Designing a nanobody against a DUF861 domain-containing protein

The target, from Alphaproteobacteria: MTSRTILHQTDITNAPLIPAGQRKGRGAGDPQLRVMPIDTGSSGRIGLWECAPGGWPVIDRIDTEVCYTLSGRATLTDQDSGWAVEVAQGDLVILSVGWTCRWDVISPVTNIYVIF

The starting nanobody: DVQLVESGGGSVQAGGSLRLSCAASGKIFSKYAVGWFRQAPGKEREGVAAGSGNGGWTYYADSVKGRFTVSLDNAENTVYLQMNSLKPEDTALYYCAAARDLFDLVSNPRFIAYWGQGTQVTVSS

The two are predicted to dock like this:
């Protein structure tokens, strides 16, 4: 374990996001993903991700992901019921183990993520 | 409990093609994403290409986009790396790797669970 990590607002705003591939949307665009992992030495994954407009499915999640949206807009749709929710700046969403849903990014979204 | 075995390396002239294979023990693709890394002499190991399941996510390093293609064969429990238009800069030891998901392969390499032993690719000018 390192001692501590602090990112100030300007570090987050100017984060050096690197290309992390592309989601395959199967007709809903193939949105580009960029990330900045923050290495804490912990068992969890922490960082920032940004995704261009487009959509993709999430099938039977193996972990929990907490996303706090810094900017942009997206819709999350539960695949079984079709129930949908919009996430936007200031929203916190928890993607639970086992959930099957669909992301649809409407304007480029930047999230803080914690995955465990 | 997972073993990854690379094959298909060798020597080729610049402009040529090679296809690498990574065979996995057991039914790895129901639990893991698989990708390819390489390490040239004197350099850090770098991610080259990765894919998950039936194409839900792909990653290619900028240096290989348009030239390399990753594909998965779940029935054969094998991942492939098709390498076209090879350059001397592609000379490296190529490894396959498995992680819980592709996010770890591209973003969190310390969470990569299994590595193969590597296969050498040498591209002569």
């Amino acid at each position: 374990m390192t001692s501590r990590t602090i990112l100030h607002q300007t570090d987050i705003t100017n984060a050096p996001l690197i290309p992390a591939g592309q989601r395959k949307g199967r007709g809903a665009g193939d949105p580009q993903l960029r990330v900045m992992p923050i290495d804490t030495g912990s068992s969890g994954r922490i960082g920032l991700w940004e995704c261009a407009p487009g959509g993709w499915p999430v099938i039977d999640r193996i972990d929990t992901e907490v996303c706090y949206t810094l900017s942009g807009r997206a819709t999350l749709t539960d695949q079984d019921s079709g129930w949908a929710v919009e996430v936007a700046q200031g929203d916190l969403v928890i993607l639970s183990v086992g959930w099957t849903c669909r992301w649809d990014v409407i304007s480029p979204v930047t999230n803080i993520y914690v995955i465990f | 409990d997972v073993q990854l075995v690379e094959s298909g390396g060798g020597s080729v002239q610049a402009g040529g093609s090679l296809r690498l294979s990574c065979a996995a023990s057991g039914k790895i693709f129901s639990k893991y994403a698989v990708g390819w890394f390489r390490q040239a002499p004197g350099k850090e190991r770098e991610g080259v290409a990765a894919g998950s399941g039936n194409g839900g996510w792909t990653y290619y390093a900028d240096s290989v986009k348009g030239r390399f293609t990753v594909s998965l064969d779940n029935a054969e429990n094998t991942v492939y790396l098709q390498m076209n238009s090879l350059k001397p800069e592609d000379t490296a030891l190529y490894y396959c790797a498995a992680a819980r998901d592709l996010f770890d392969l591209v973003s969190n390499p310390r969470f990569i669970a299994y590595w193969g032993q590597g296969t050498q690719v040498t591209v002569s000018s």

The nanobody's CDR2 lay along target residues Ala20 to Lys24, while CDR3 covered a hydrophobic patch (target Leu33, Val35, Tyr113, Ile115) and nearby charges (target Asp39, Arg45, Asp63). Residues not labelled as the target's belong to the nanobody, and numbering is sequential along each chain. All structures and binding effects were computed rather than measured, and may be mistaken. Each variant was compared with its parent, the best design up to that point.

1. G56A and R100L altered Gly56, whose backbone hydrogen-bonded to that of target Lys24, and Arg100, which rested on target Ile62 near target Arg45. The pair was predicted to weaken binding greatly. No reliable complex emerged, so neither change could be singled out.

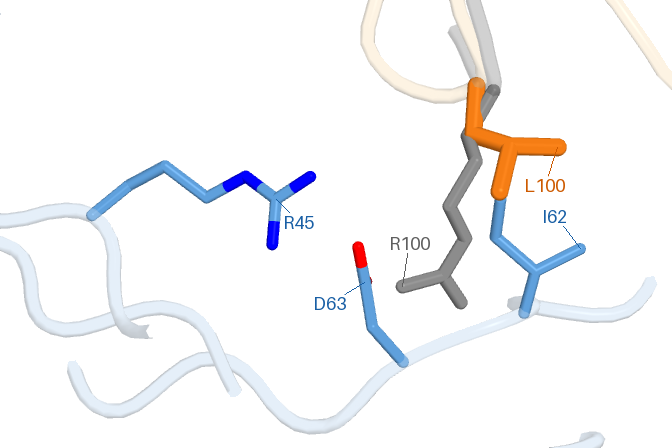
R100L on the parent's pose, with the old side chain gray, the new one orange, and target Arg45, Ile62 and Asp63 blue. In every panel, a dashed line is a polar contact in that particular model; a bond that most other predictions lack is treated as absent in the text.

2. D101R reversed a negative charge close to target Asp63, and R110Y replaced an arginine that formed a salt bridge with target Asp39, touched target Gly41 and hydrogen-bonded to the backbone of target Ser42. This variant was predicted to be strongly deleterious. It could not be placed with confidence; losing the arginine's contacts may have outweighed any relief of repulsion.

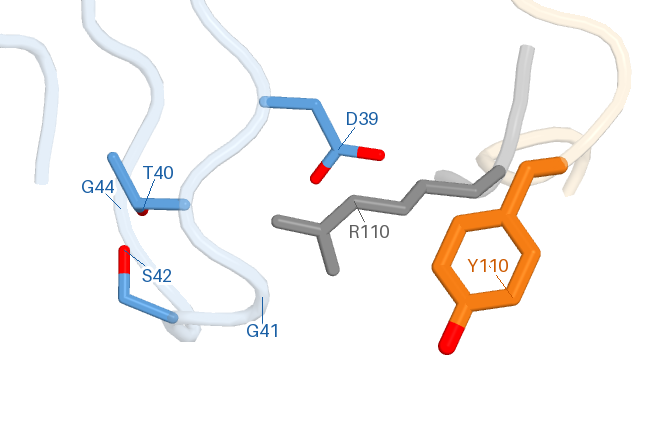
R110Y on the parent's pose, near target Asp39, Gly41 and Ser42.

3. G55W put a tryptophan where glycine had only grazed target Lys24. The change was predicted to weaken binding. Trp55 made no more than the same glancing contact, which left the result unexplained.

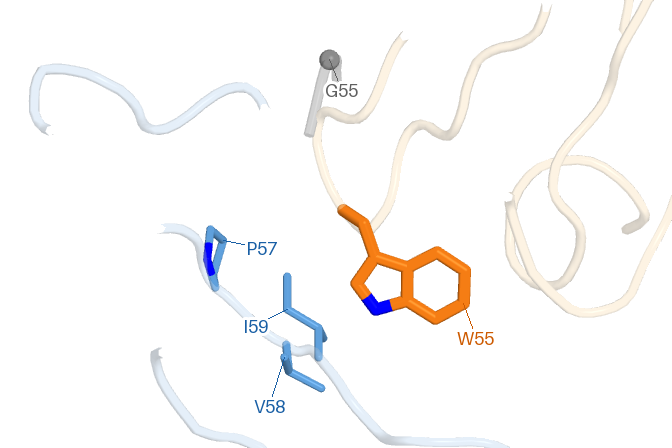
G55W, with target Pro57, Val58 and Ile59.

4. R110G removed the side chain that reached target Asp39, Gly41 and Ser42. Binding was predicted to weaken sharply. No dependable pose remained, suggesting that a positive charge reaching this target loop helped anchor CDR3.

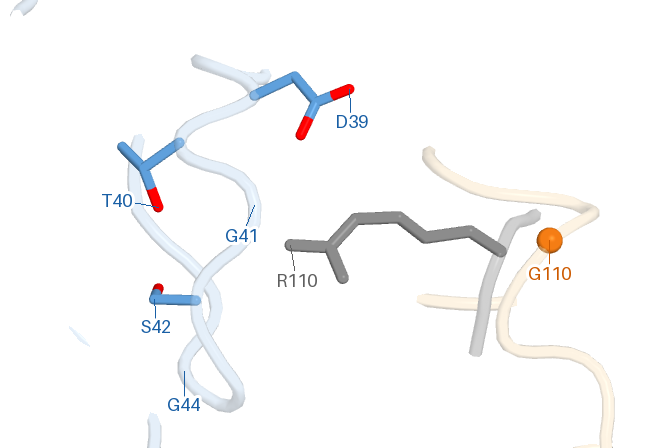
R110G on the parent's pose, beside target Asp39, Gly41 and Ser42.

5. D104N neutralized the aspartate paired with target Arg45. It was predicted to be highly deleterious, and the binding mode became uncertain. Since asparagine is nearly the same size as aspartate, the charge was probably what mattered.

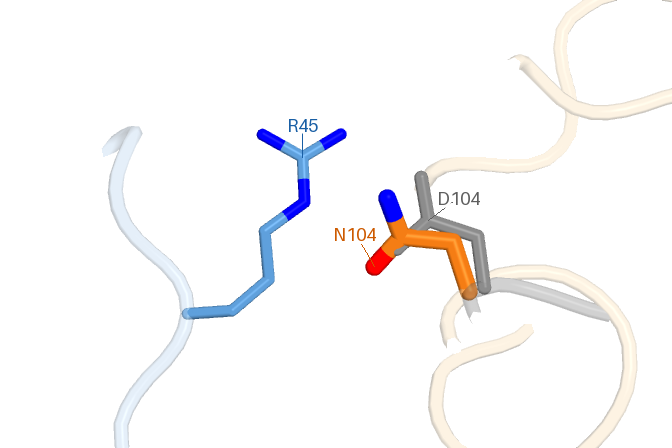
D104N on the parent's pose, with target Arg45.

6. D101F exchanged the aspartate near target Asp63 for an aromatic ring. This was predicted to strengthen binding, and the variant became the parent. Phe101 lay against target Arg45 and Ile115, apparently trading repulsion for nonpolar contact. Elsewhere, Phe103 reached target Ala20 and Arg100 no longer sat near target Arg45, although Trp57 lost target Leu33 and Thr58 lost target Lys24.

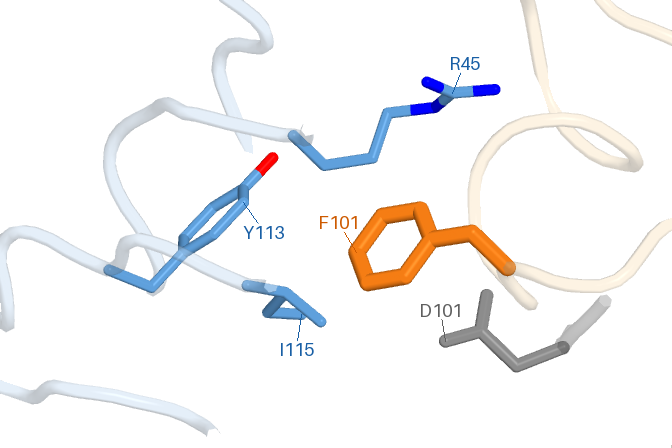
D101F, with target Arg45, Tyr113 and Ile115.

7. G56D changed the glycine bonded to the backbone of target Lys24, while F103Y added a hydroxyl to the ring lying among target Ala20, Leu33, Val35 and Trp49. Together they were predicted to be beneficial, and both were kept. Asp56 preserved the backbone bond and added a salt bridge to target Arg23; Tyr103 retained the packing and hydrogen-bonded to target Trp49. Either new polar contact could have supplied the gain.

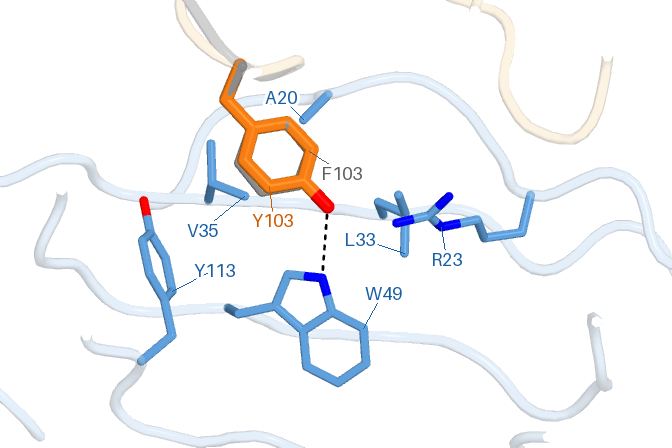
F103Y among target Ala20, Leu33, Val35 and Trp49.

8. D56R and R110F replaced the salt-bridge partners of target Arg23 and Asp39, respectively. The prediction was for greatly weakened binding. No trustworthy pose was found, plausibly because both ion pairs were gone and Arg56 would have faced a like charge.

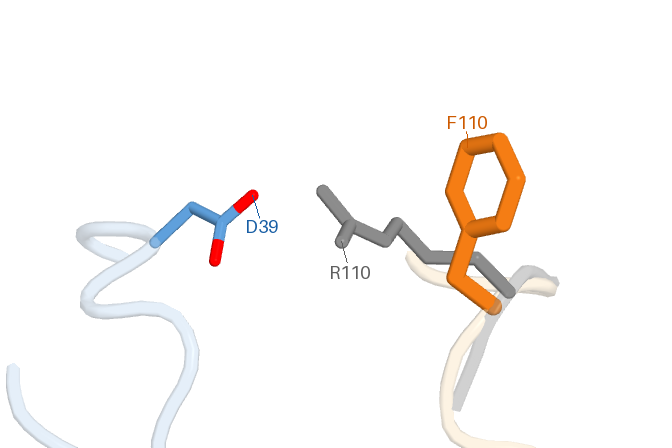
R110F on the parent's pose, beside target Asp39.

9. S52T, T58I and F111K came together. Ser52 had no persistent contact, Thr58 paired with the backbone of target Gln22, and Phe111 leaned on target Asp39 and Arg45. The combination was predicted to strengthen binding and became the parent. Thr52 stayed out of contact, while Ile58 kept the backbone bond and packed against target Gln22 and Lys24. Lys111 still touched target Arg45 and took on bonds originally made by Arg110, to target Asp39 and the backbone of target Ser42. Both packing and charge pairing may have contributed.

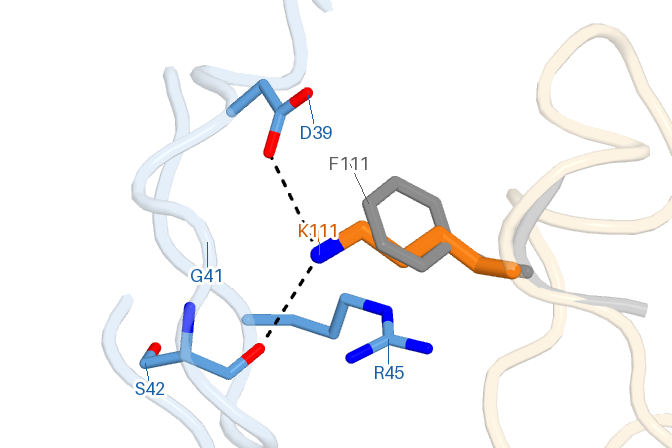
F111K, with target Asp39, Gly41, Ser42 and Arg45.

10. D104N was tried in the new parent, where Asp104 still paired with target Arg45. Again it was predicted to weaken binding severely. The complex could not be modelled reliably, implying that the added contacts were no substitute for this salt bridge.

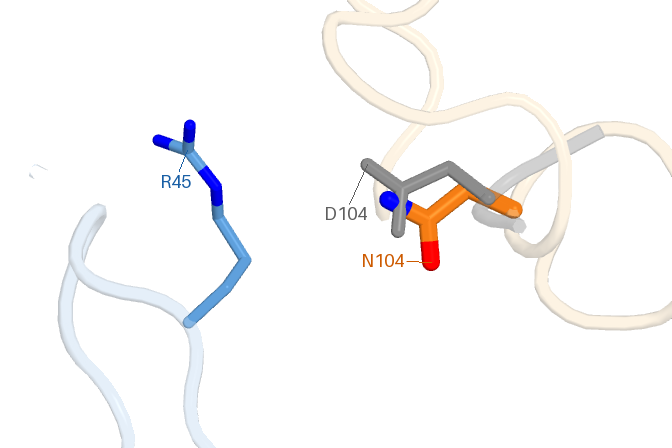
D104N beside target Arg45.

11. F29L in CDR1 and N108L in CDR3 changed residues that lacked stable target contacts. The variant was predicted to be strongly deleterious. Leu29 stayed clear, Leu108 met target Pro37 and Asp39, and Ser107 also reached that proline. Tyr103 exchanged target Ala20 and Leu33 for target Tyr113, and Ile58 lost its packing against target Gln22. This rearrangement may have been costly, though neither change was tested alone.

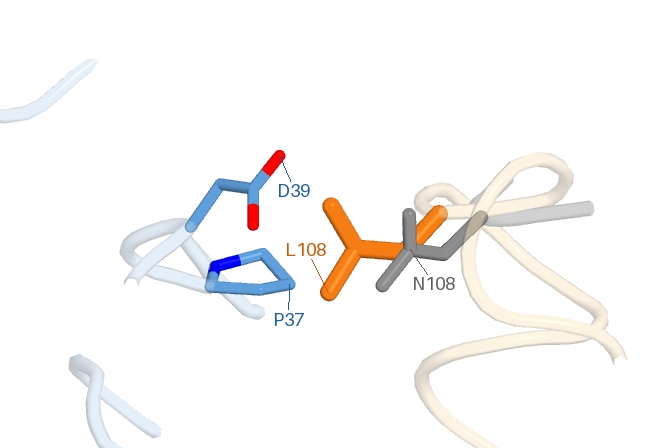
N108L, with target Pro37 and Asp39.

12. G55L enlarged the glycine that brushed target Lys24, and Y103L replaced the tyrosine seated in the hydrophobic patch and bonded to target Trp49. These changes were predicted to weaken binding greatly. Leu55 only skimmed target Lys24 and Arg26, while Leu103 touched target Val35 and Tyr113 without the hydrogen bond. Leucine probably filled the patch less well, but bulk at position 55 had also been unfavorable alone.

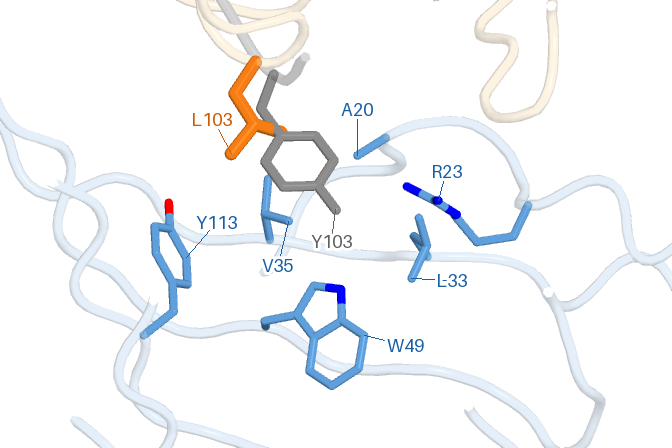
Y103L among target Leu33, Val35, Trp49 and Tyr113.

13. L102P, S107A and N108L altered peripheral residues: Leu102 grazed target Arg23, Ser107 grazed target Ile18, and Asn108 had no lasting partner. The set was predicted to be neutral and was not kept. Pro102 made no stable contact, while Ala107 and Leu108 both touched target Pro37, for no net gain. Leu108 was thus tolerated in this setting.

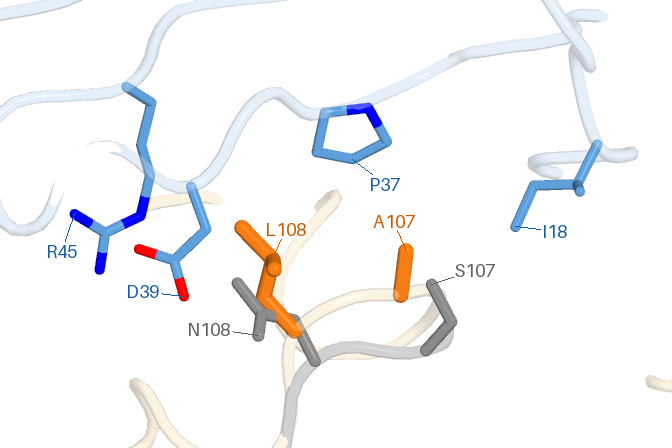
N108L and S107A, with target Ile18, Pro37, Asp39 and Arg45.

14. Y59L and V106L changed two residues resting on target Ala20, with Tyr59 also covering target Gly21. A large weakening of binding was predicted. No convincing pose emerged; perhaps one or both leucines fitted poorly over these small target residues.

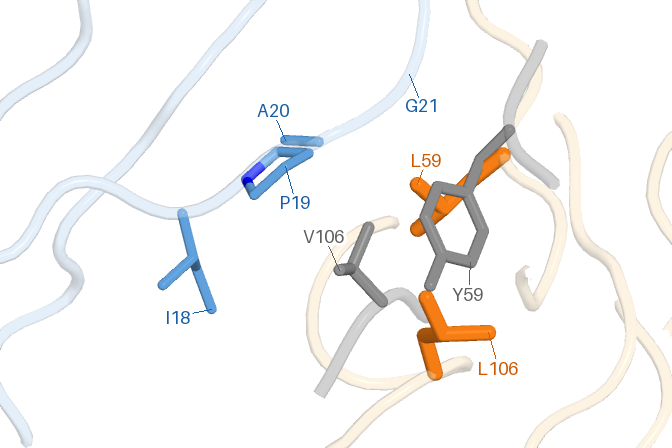
Y59L and V106L, with target Ile18 through Gly21.

15. Y59M and V106A altered the same two residues, and F101W enlarged the ring on target Arg45 and Ile115. This variant was predicted to be highly deleterious. Met59 and Trp101 kept their predecessors' contacts, and Trp101 added a hydrogen bond to target Asp63. However, Ala106 lost target Ala20, Tyr103 shifted from target Ala20 and Leu33 to target Tyr113, and Ile58 stopped packing against target Gln22. The lost packing may have outweighed the new bond.

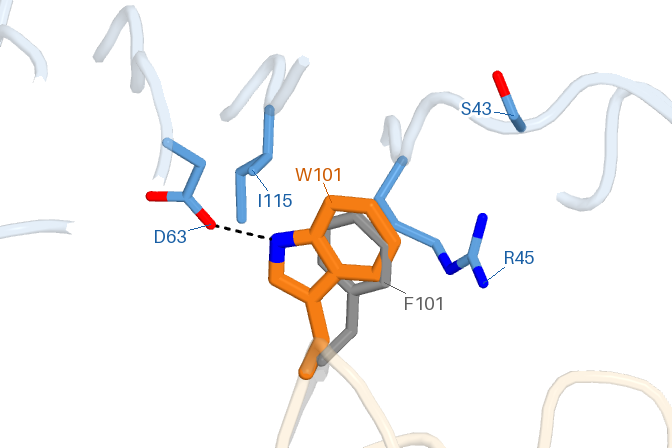
F101W, with target Ser43, Arg45, Asp63 and Ile115.

The best design was variant 9, carrying S52T, G56D, T58I, D101F, F103Y and F111K. It had a confidently modelled interface and was predicted to bind far better than the starting nanobody.

Its sequence: DVQLVESGGGSVQAGGSLRLSCAASGKIFSKYAVGWFRQAPGKEREGVAAGTGNGDWIYYADSVKGRFTVSLDNAENTVYLQMNSLKPEDTALYYCAAARFLYDLVSNPRKIAYWGQGTQVTVSS

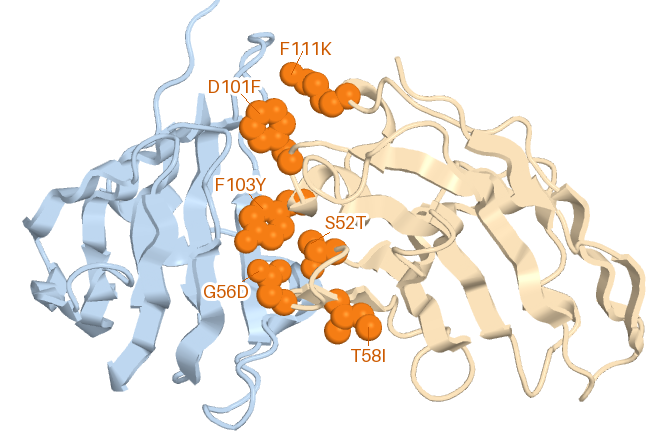
The final complex, with the target pale blue, the nanobody pale orange and the changed side chains as orange spheres.

Against this target, the predictions favor a CDR2 that hydrogen-bonds to the backbone of target Ala20, Gln22 and Lys24 through Trp57, Ile58 and Asp56, with that aspartate also facing target Arg23. Tyr59 and Val106 cover target Ala20. In CDR3, they favor phenylalanine over aspartate at 101, tyrosine at 103 to fill the hydrophobic patch and bond to target Trp49, a negative charge at 104 for target Arg45, and a positive side chain at 110 or 111 for target Asp39. They disfavor removing these salt bridges, adding bulk at 55, and gaining peripheral contacts at the expense of the packing around target Ala20 and Leu33.